The target is an ABM domain-containing protein from Mycoplasmatota.

Target sequence: MIFVKATTYVINPEKMKPFLDYLYVLTKKTRMLEMNLSFEYGIQEDDKVVLVERWSTEKDCQDYLRNPEFKEEIETLEKMSKKVINLYQFTTIK

Starting nanobody, numbered sequentially along the chain: QVQLQESGGGLVQAGGSLRLSCAASGSISSDYIMGWYRQAPGKQRELVAVILESVITYADSVKGRFTISRDNAKNTVYLQMDSLRPEDTAVYYCNAGYRDDEYYDYWGQGTQVTVSS

Computed backbone of the complex, before any changes:
């Protein structure tokens, strides 16, 4: 069983490149965590980035979000965005 | 409220240098994504350089020639422009953006940069 989380970041298209550069740095750091199973993103339309994360447990994801190093970077990513939408999250049964 | 004041534009010969400054006043923090955009006549506004914390983004056309930096103590962002080319001629706009309860996106009035051949 693993925890899955998907987030949409709505952004100004003119700021897509710096958003993606920042997210790339966060991605490399996040993927180094043993409990992170995947951390992948793509562009949807010209104004959205969808991030899909897989974690060993929901608690591992919550601990990541509360970790001072990552918390500040995640907050910065959100502040770059016009809107942040939680698309879905769930724990798999298979 | 945030107000942005650009300075440092002007006329320069090709191969020359200019340094643009953008001073932000009001309630601004280091969390703002700050940077420079430019718009040439008849073209869409385009990214030049953006700095956010330690992450810096440049447009491909200016990499290696332009350098963005920030002085957090002065709430000022700088754009050092070297090896200027006529195609760099544009109005350069400072931008600062962030979200709290609402999305805020502040633009300066722009400063003209003209590069003669």
């Amino acid at each position: 069983m693993i925890f899955v989380k998907a987030t949409t970041y709505v952004i100004n298209p003119e700021k897509m490149k710096p958003f993606l550069d920042y997210l790339y740095v966060l991605t490399k750091k996040t993927r180094m965590l043993e409990m992170n199973l995947s951390f992948e993103y793509g562009i949807q339309e010209d104004d959205k980035v969808v991030l899909v994360e897989r974690w060993s447990t929901e608690k591992d994801c919550q601990d990541y979000l509360r970790n001072p190093e990552f918390k500040e970077e995640i907050e910065t990513l959100e502040k770059m965005s016009k809107k942040v939408i939680n698309l879905y999250q769930f724990t798999t049964i298979k | 409220q945030v107000q942005l004041q650009e300075s440092g534009g002007g006329l320069v010969q090709a191969g020359g240098s200019l340094r643009l400054s953008c001073a932000a006043s009001g309630s601004i923090s280091s969390d703002y994504i700050m940077g420079w955009y430019r718009q040439a006549p008849g073209k869409q506004r385009e990214l030049v350089a953006v700095i956010l914390e330690s992450v810096i983004t440049y447009a491909d056309s200016v990499k290696g020639r332009f350098t963005i930096s920030r002085d957090n103590a002065k709430n000022t962002v700088y754009l050092q422009m070297d090896s200027l080319r006529p195609e760099d001629t544009a109005v350069y706009y400072c931008n600062a953006g962030y979200r709290d309860d609402e999305y805020y996106d502040y633009w300066g009035q722009g400063t003209q940069v003209t590069v003669s051949s």

All structures and binding effects described here are computational predictions, not measurements.

The first variant, T57E in the nanobody's CDR2, is expected to be a much weaker binder than the starting design. T57 lies against target K17, P18 and D21 and hydrogen-bonds to D21, whereas the glutamate variant cannot be placed reliably on the target. A likely cause is that a longer, negatively charged side chain replaces a hydroxyl beside the acidic D21.

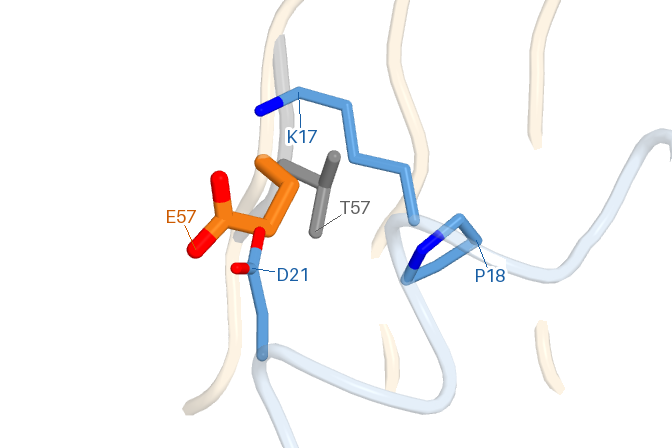
T57E laid onto the earlier design's pose near target K17, P18 and D21, with the old side chain gray, the new one orange and target residues blue. The close-ups each come from a single predicted structure, whose polar contacts are dashed; some don't hold up in repeat predictions, and the text doesn't count them.

R99I, in CDR3, is predicted to be damaging. R99 hydrogen-bonds to the backbone of target E78 and S81, rests against target K79 and K82, and shares a main-chain hydrogen bond with K79. With isoleucine, the binding geometry becomes uncertain. A branched, nonpolar side chain may be a poor match for this stretch of exposed target backbone.

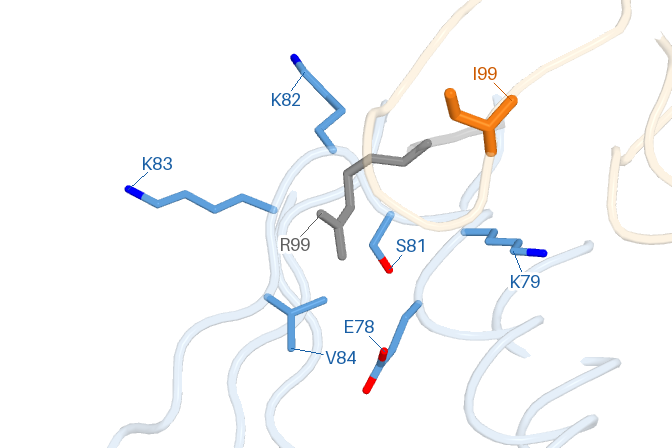
R99I laid onto the earlier design's pose, with target E78, K79, S81, K82, K83 and V84.

The CDR3 mutation Y103Q is predicted to be highly damaging. The tyrosine lies along target S81 and K82 and forms a hydrogen bond with target K15, and no dependable complex emerges once it is replaced. Glutamine can still form hydrogen bonds, so the loss of the flat, rigid ring may be what matters.

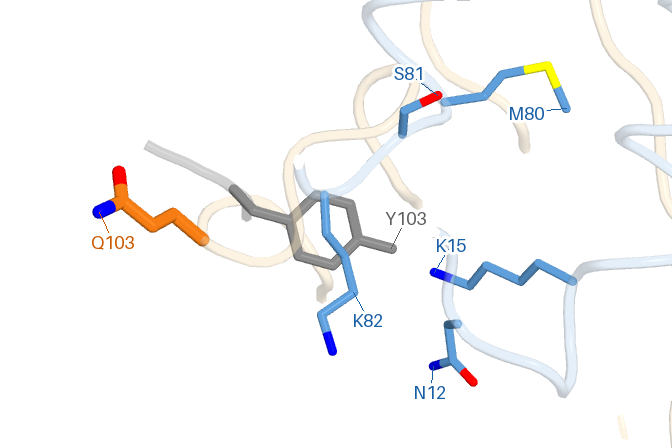
Y103Q laid onto the earlier design's pose, with target N12, K15, M80, S81 and K82.

With Y98F, also in CDR3, the nanobody is expected to be a stronger binder. Y98 only grazes target K79, while F98 settles against it. The mutation removes just the hydroxyl, which suggests that a nonpolar ring is better suited to the hydrocarbon part of the lysine side chain. This variant becomes the running best.

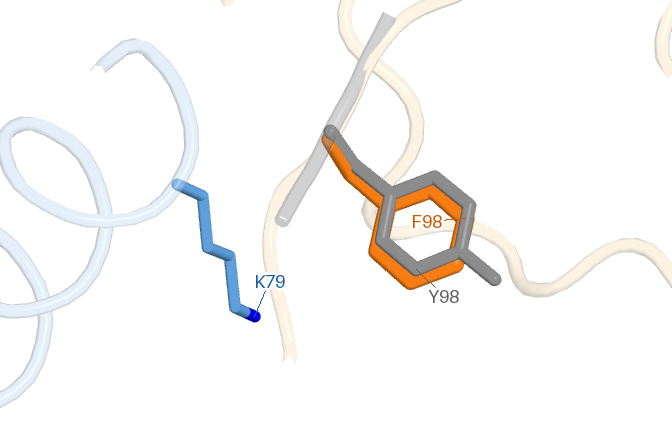
Y98F beside target K79.

Combining L52V and E53Q in CDR2 with R99Q in CDR3 is predicted to be advantageous. The smaller V52 keeps the leucine's contacts with target Y22 and M80 but no longer reaches target T76. Q53 retains the glutamate's hydrogen bond to Y22, adds bonds to target E72 and T76, and lies against Y22 and T76. A neutral amide can donate a hydrogen bond to E72, which a carboxylate would tend to repel.

Q99 gives up the arginine's contacts with target E78, S81 and K82 and only brushes target K79, while the nanobody's Y37 loses its hydrogen bond to the backbone of target E14. This comparison cannot assign the net gain to any one mutation, and all three are carried forward into the running best.

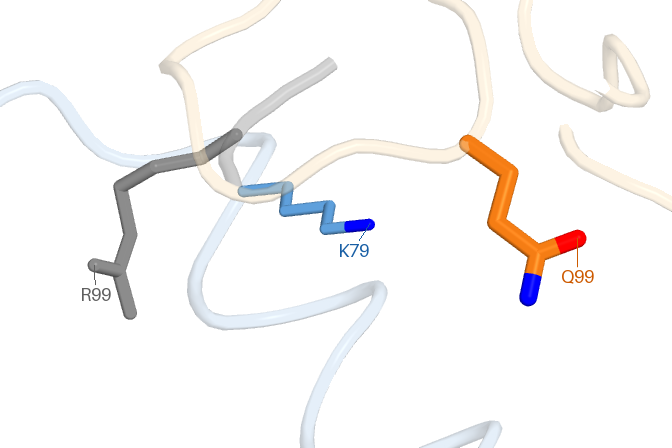
R99Q near target K79, with the old binder laid onto the new pose.

A variant carrying V52L, Q53G and V55I, all in CDR2, is expected to be a far weaker binder. In the running best, V52 touches target Y22 and M80, Q53 hydrogen-bonds to target Y22, E72 and T76, and V55 sits against target D21, Y22 and V25. The variant finds no well-defined position on the target. Glycine cannot make the glutamine's side-chain bonds, and the two larger residues may crowd the helical surface, but these effects are not separated here.

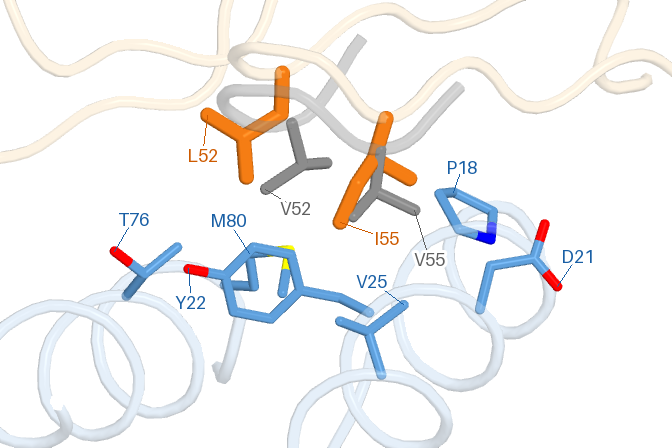
V52L and V55I with target P18, D21, Y22, V25, T76 and M80.

V50L, in CDR2, is predicted to be severely damaging. V50 rests on target P18, and with leucine the placement of the nanobody is unreliable. Both side chains are hydrophobic, so the problem is probably one of size, with too little room over the proline ring for a longer residue.

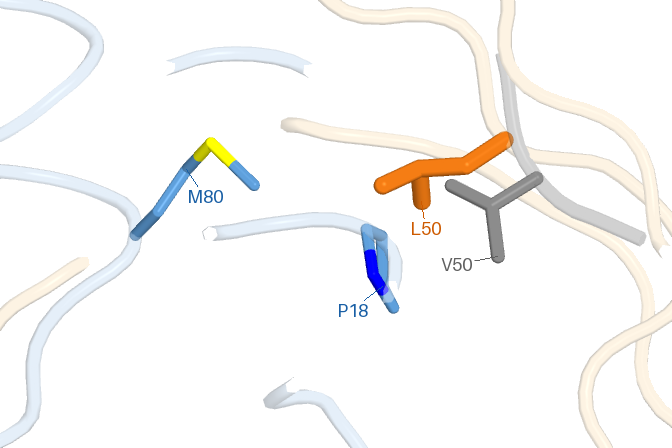
V50L with target P18 and M80.

The CDR2 mutation T57I is expected to give a weaker binder. Isoleucine still touches target P18 and D21 and now reaches target Y22, but it loses the contact with target K17 and the hydrogen bond to D21. Nearby, the nanobody's R45 and L47 gain contact with target E14 and K17, respectively, while its Y37, Q53 and V55 lose packing against target E14, Y22 and D21. Taken with T57E, this suggests that position 57 needs a small hydrogen-bond donor facing D21.

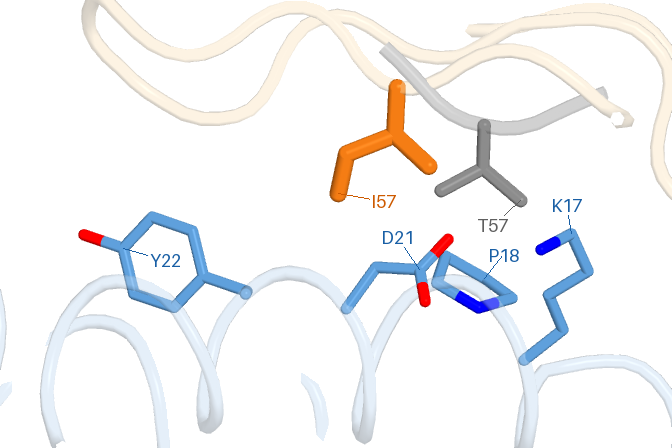
T57I with target K17, P18, D21 and Y22.

I56T, next to it in CDR2, is predicted to be tolerated, with essentially no change. Isoleucine and threonine both make only marginal contact with target D21, so the polarity of this side chain appears to matter little. The mutation is not kept.

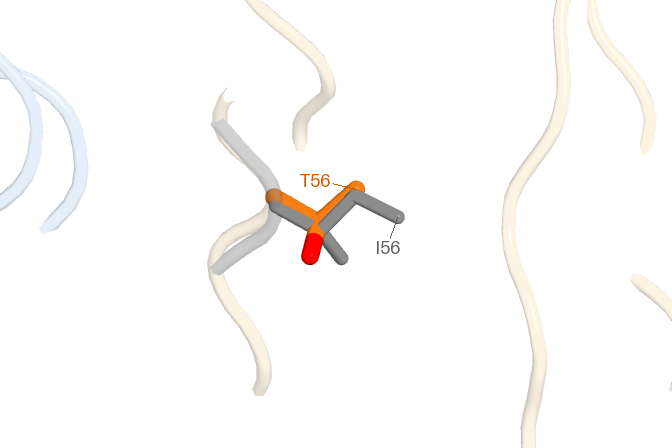
I56T, with no target residue close enough to be drawn.

Together, V55P and Y58H in CDR2 and N95G in CDR3 are predicted to be highly damaging. V55 covers target D21, Y22 and V25, whereas Y58 and N95 only skim target K17 and K15, respectively. The variant's contacts cannot be established with confidence. Proline may distort CDR2 and glycine may loosen the base of CDR3, although no single mutation can be blamed.

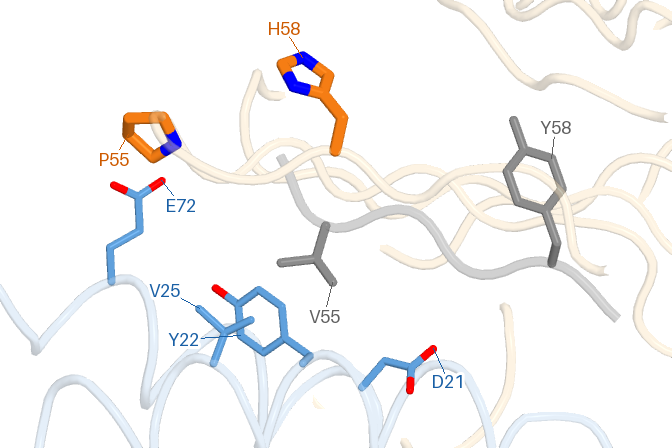
V55P and Y58H laid onto the earlier design's pose, with target D21, Y22, V25 and E72.

The CDR3 variant with N95P, Y104M and D105E is expected to be a much weaker binder. N95 has little contact with target K15, but D105 forms a salt bridge with it. Y104 lies against target K15 and M80, and its backbone hydrogen-bonds to K15 and to the main chain of target K79. After the mutations, no reliable arrangement is found. Proline could disturb the base of the loop, methionine removes a ring, and glutamate lengthens the charged side chain, and any of these might contribute.

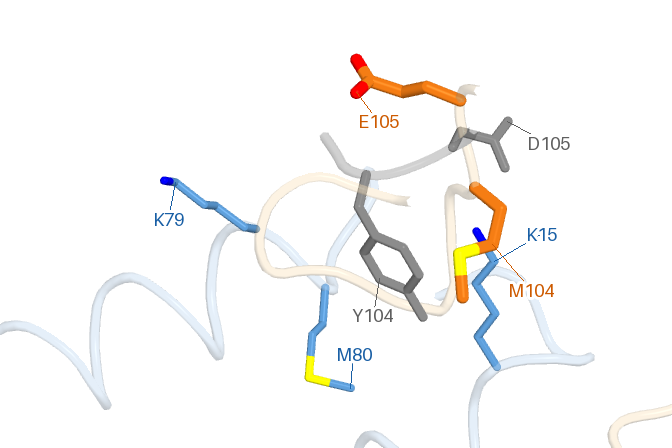
Y104M and D105E laid onto the earlier design's pose, with target K15, K79 and M80.

D100Q, Y103W and Y104W, combined in CDR3, are predicted to be tolerated, leaving the design about where it was. Q100 rests against target K79, which D100 scarcely reaches. Neither tryptophan keeps a consistent contact, so the interactions of Y103 with target K15, M80, S81 and K82 are lost, as are those of Y104 with target K15, K79 and M80. The contacts do not explain why this costs so little. The running best is unchanged.

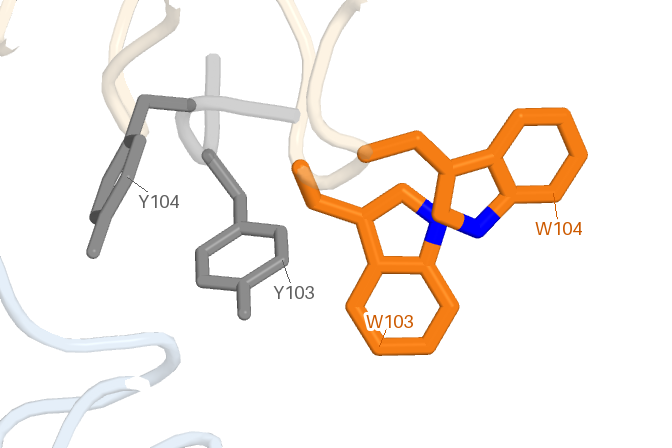
Y103W and Y104W, with the old binder laid onto the new pose and no target residue close enough to be drawn.

Y103H on its own is expected to produce a stronger binder. The histidine lies against target K79, in place of the tyrosine's hydrogen bond to target K15 and its contacts with target M80, S81 and K82. Elsewhere on the nanobody, Y37 and Q99 come into contact with K15, and D60 forms a salt bridge with target K17. The benefit may come from a smaller ring letting the interface settle differently. With glutamine damaging and tryptophan tolerated in combination, aromatic character seems to count for more at position 103 than the bond to K15. Y103H joins the running best.

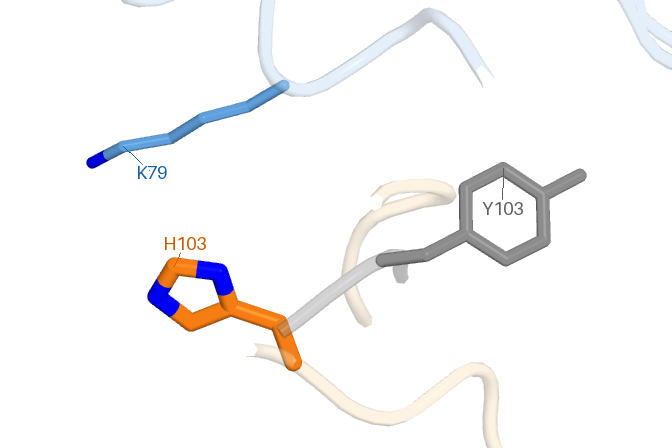
Y103H beside target K79, with the old binder laid onto the new pose.

V50A, in CDR2, is predicted to be neutral. Alanine keeps the valine's contact with target P18. The nanobody's L47 gains contact with target K17, but its K63 also moves close to that like-charged residue, and the two changes may offset each other. Position 50 thus appears to accept a smaller side chain much more readily than a larger one. The running best retains valine.

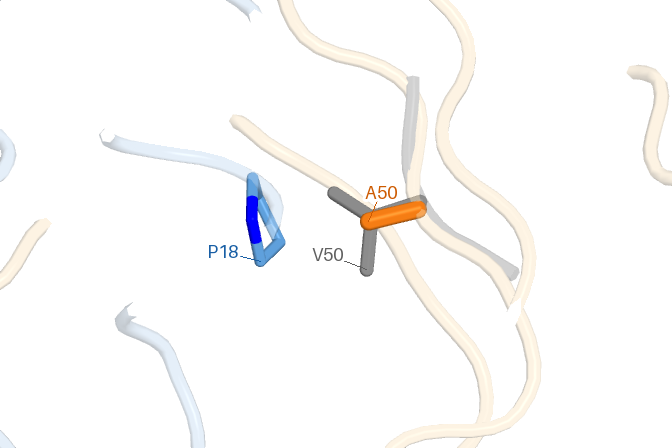
V50A beside target P18.

The CDR3 mutation Q99T is expected to yield a weaker binder. In the running best, Q99 touches target K15, M80 and S81 and shares a main-chain hydrogen bond with target K79, whereas T99 makes only glancing contact with K79 and M80. Threonine, like the isoleucine tried earlier, branches next to the backbone. This position therefore seems to prefer a longer, flexible polar side chain.

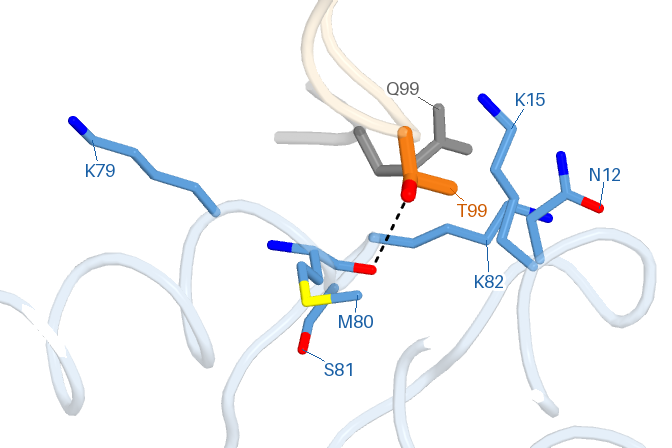
Q99T with target N12, K15, K79, M80, S81 and K82.

Restoring leucine in CDR2 with V52L alone is predicted to be strongly damaging. L52 keeps the contacts with target Y22 and M80 and adds one with target T76. However, the nanobody's I33 moves from M80 to target P18 and Q99 also leaves M80, while F98 gains contact with M80 and Y37 regains its hydrogen bond to the backbone of target E14. The extra bulk probably upsets the fit around the methionine. This supports a contribution from L52V to the earlier combined gain, although the surrounding sequence now differs.

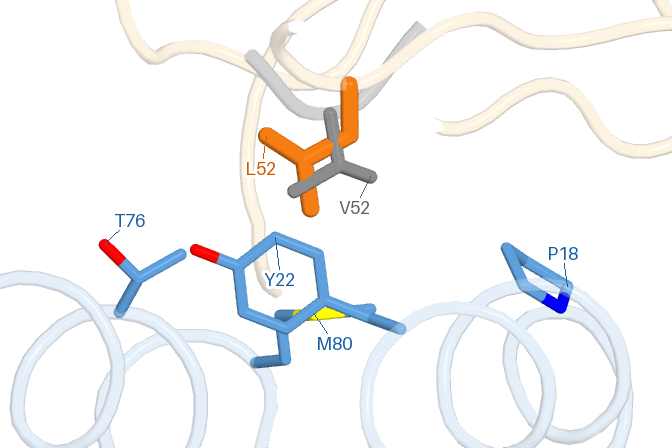
V52L with target P18, Y22, T76 and M80.

With F98H in CDR3, the nanobody is expected to be a far weaker binder. F98 lies against target K79, but H98 hardly meets it. The nanobody shifts on the target, its Y37 parts from target K15, and its D60 loses the salt bridge to target K17. As phenylalanine is also favored over tyrosine, a fully nonpolar ring appears to suit this position.

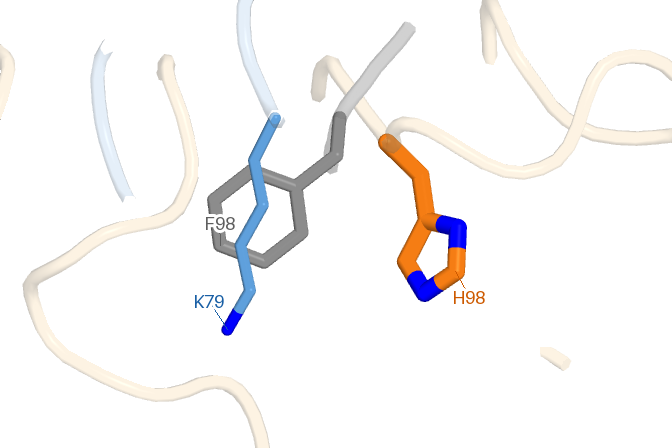
F98H near target K79.

The best design overall is the variant obtained with Y103H, which carries L52V, E53Q, Y98F, R99Q and Y103H. It is expected to be a much stronger binder than the starting nanobody, and its interface is predicted with confidence.

Final sequence: QVQLQESGGGLVQAGGSLRLSCAASGSISSDYIMGWYRQAPGKQRELVAVIVQSVITYADSVKGRFTISRDNAKNTVYLQMDSLRPEDTAVYYCNAGFQDDEHYDYWGQGTQVTVSS

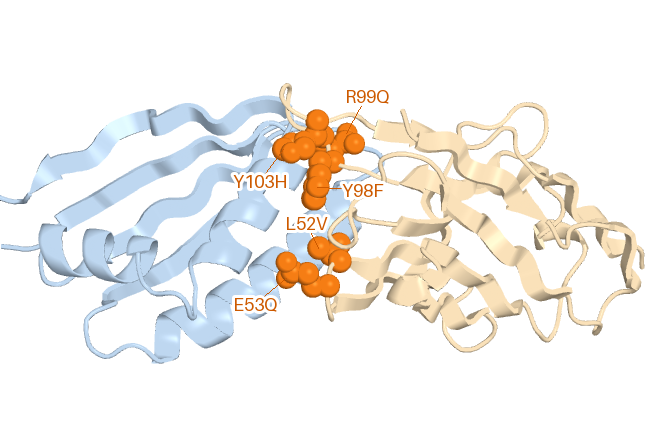
The whole final complex, with the target pale blue, the binder pale orange and the side chains that differ from the start shown as orange spheres.

On the target's helical surface around P18, Y22, V25 and M80, the predictions favor compact hydrophobic side chains, supplied by the nanobody's I33, V50, V52 and V55, with framework L47 also touching P18. Valine or alanine suits position 50, and valine suits position 52. Beside this patch, they favor neutral hydrogen-bond donors: T57 for target D21 and, though tested only in combination, Q53 for target Y22, E72 and T76.

Around target K79, the predictions favor a nonpolar ring at nanobody position 98, a long polar side chain such as glutamine at 99, and a small aromatic residue such as histidine at 103. Nanobody residues 99 and 100 also hydrogen-bond to the K79 backbone. Complementary charges complete the modelled interface, with the nanobody's D31, R45, D60 and D105 paired with target K79, E14, K17 and K15, respectively, although none of these side chains is varied alone.

The predictions disfavor leucine at 50 or 52, glutamate or isoleucine at 57, histidine at 98, threonine or isoleucine at 99, and glutamine at 103. Proline and glycine in the binding loops also warrant caution, since every combination that introduces them is predicted to be highly damaging.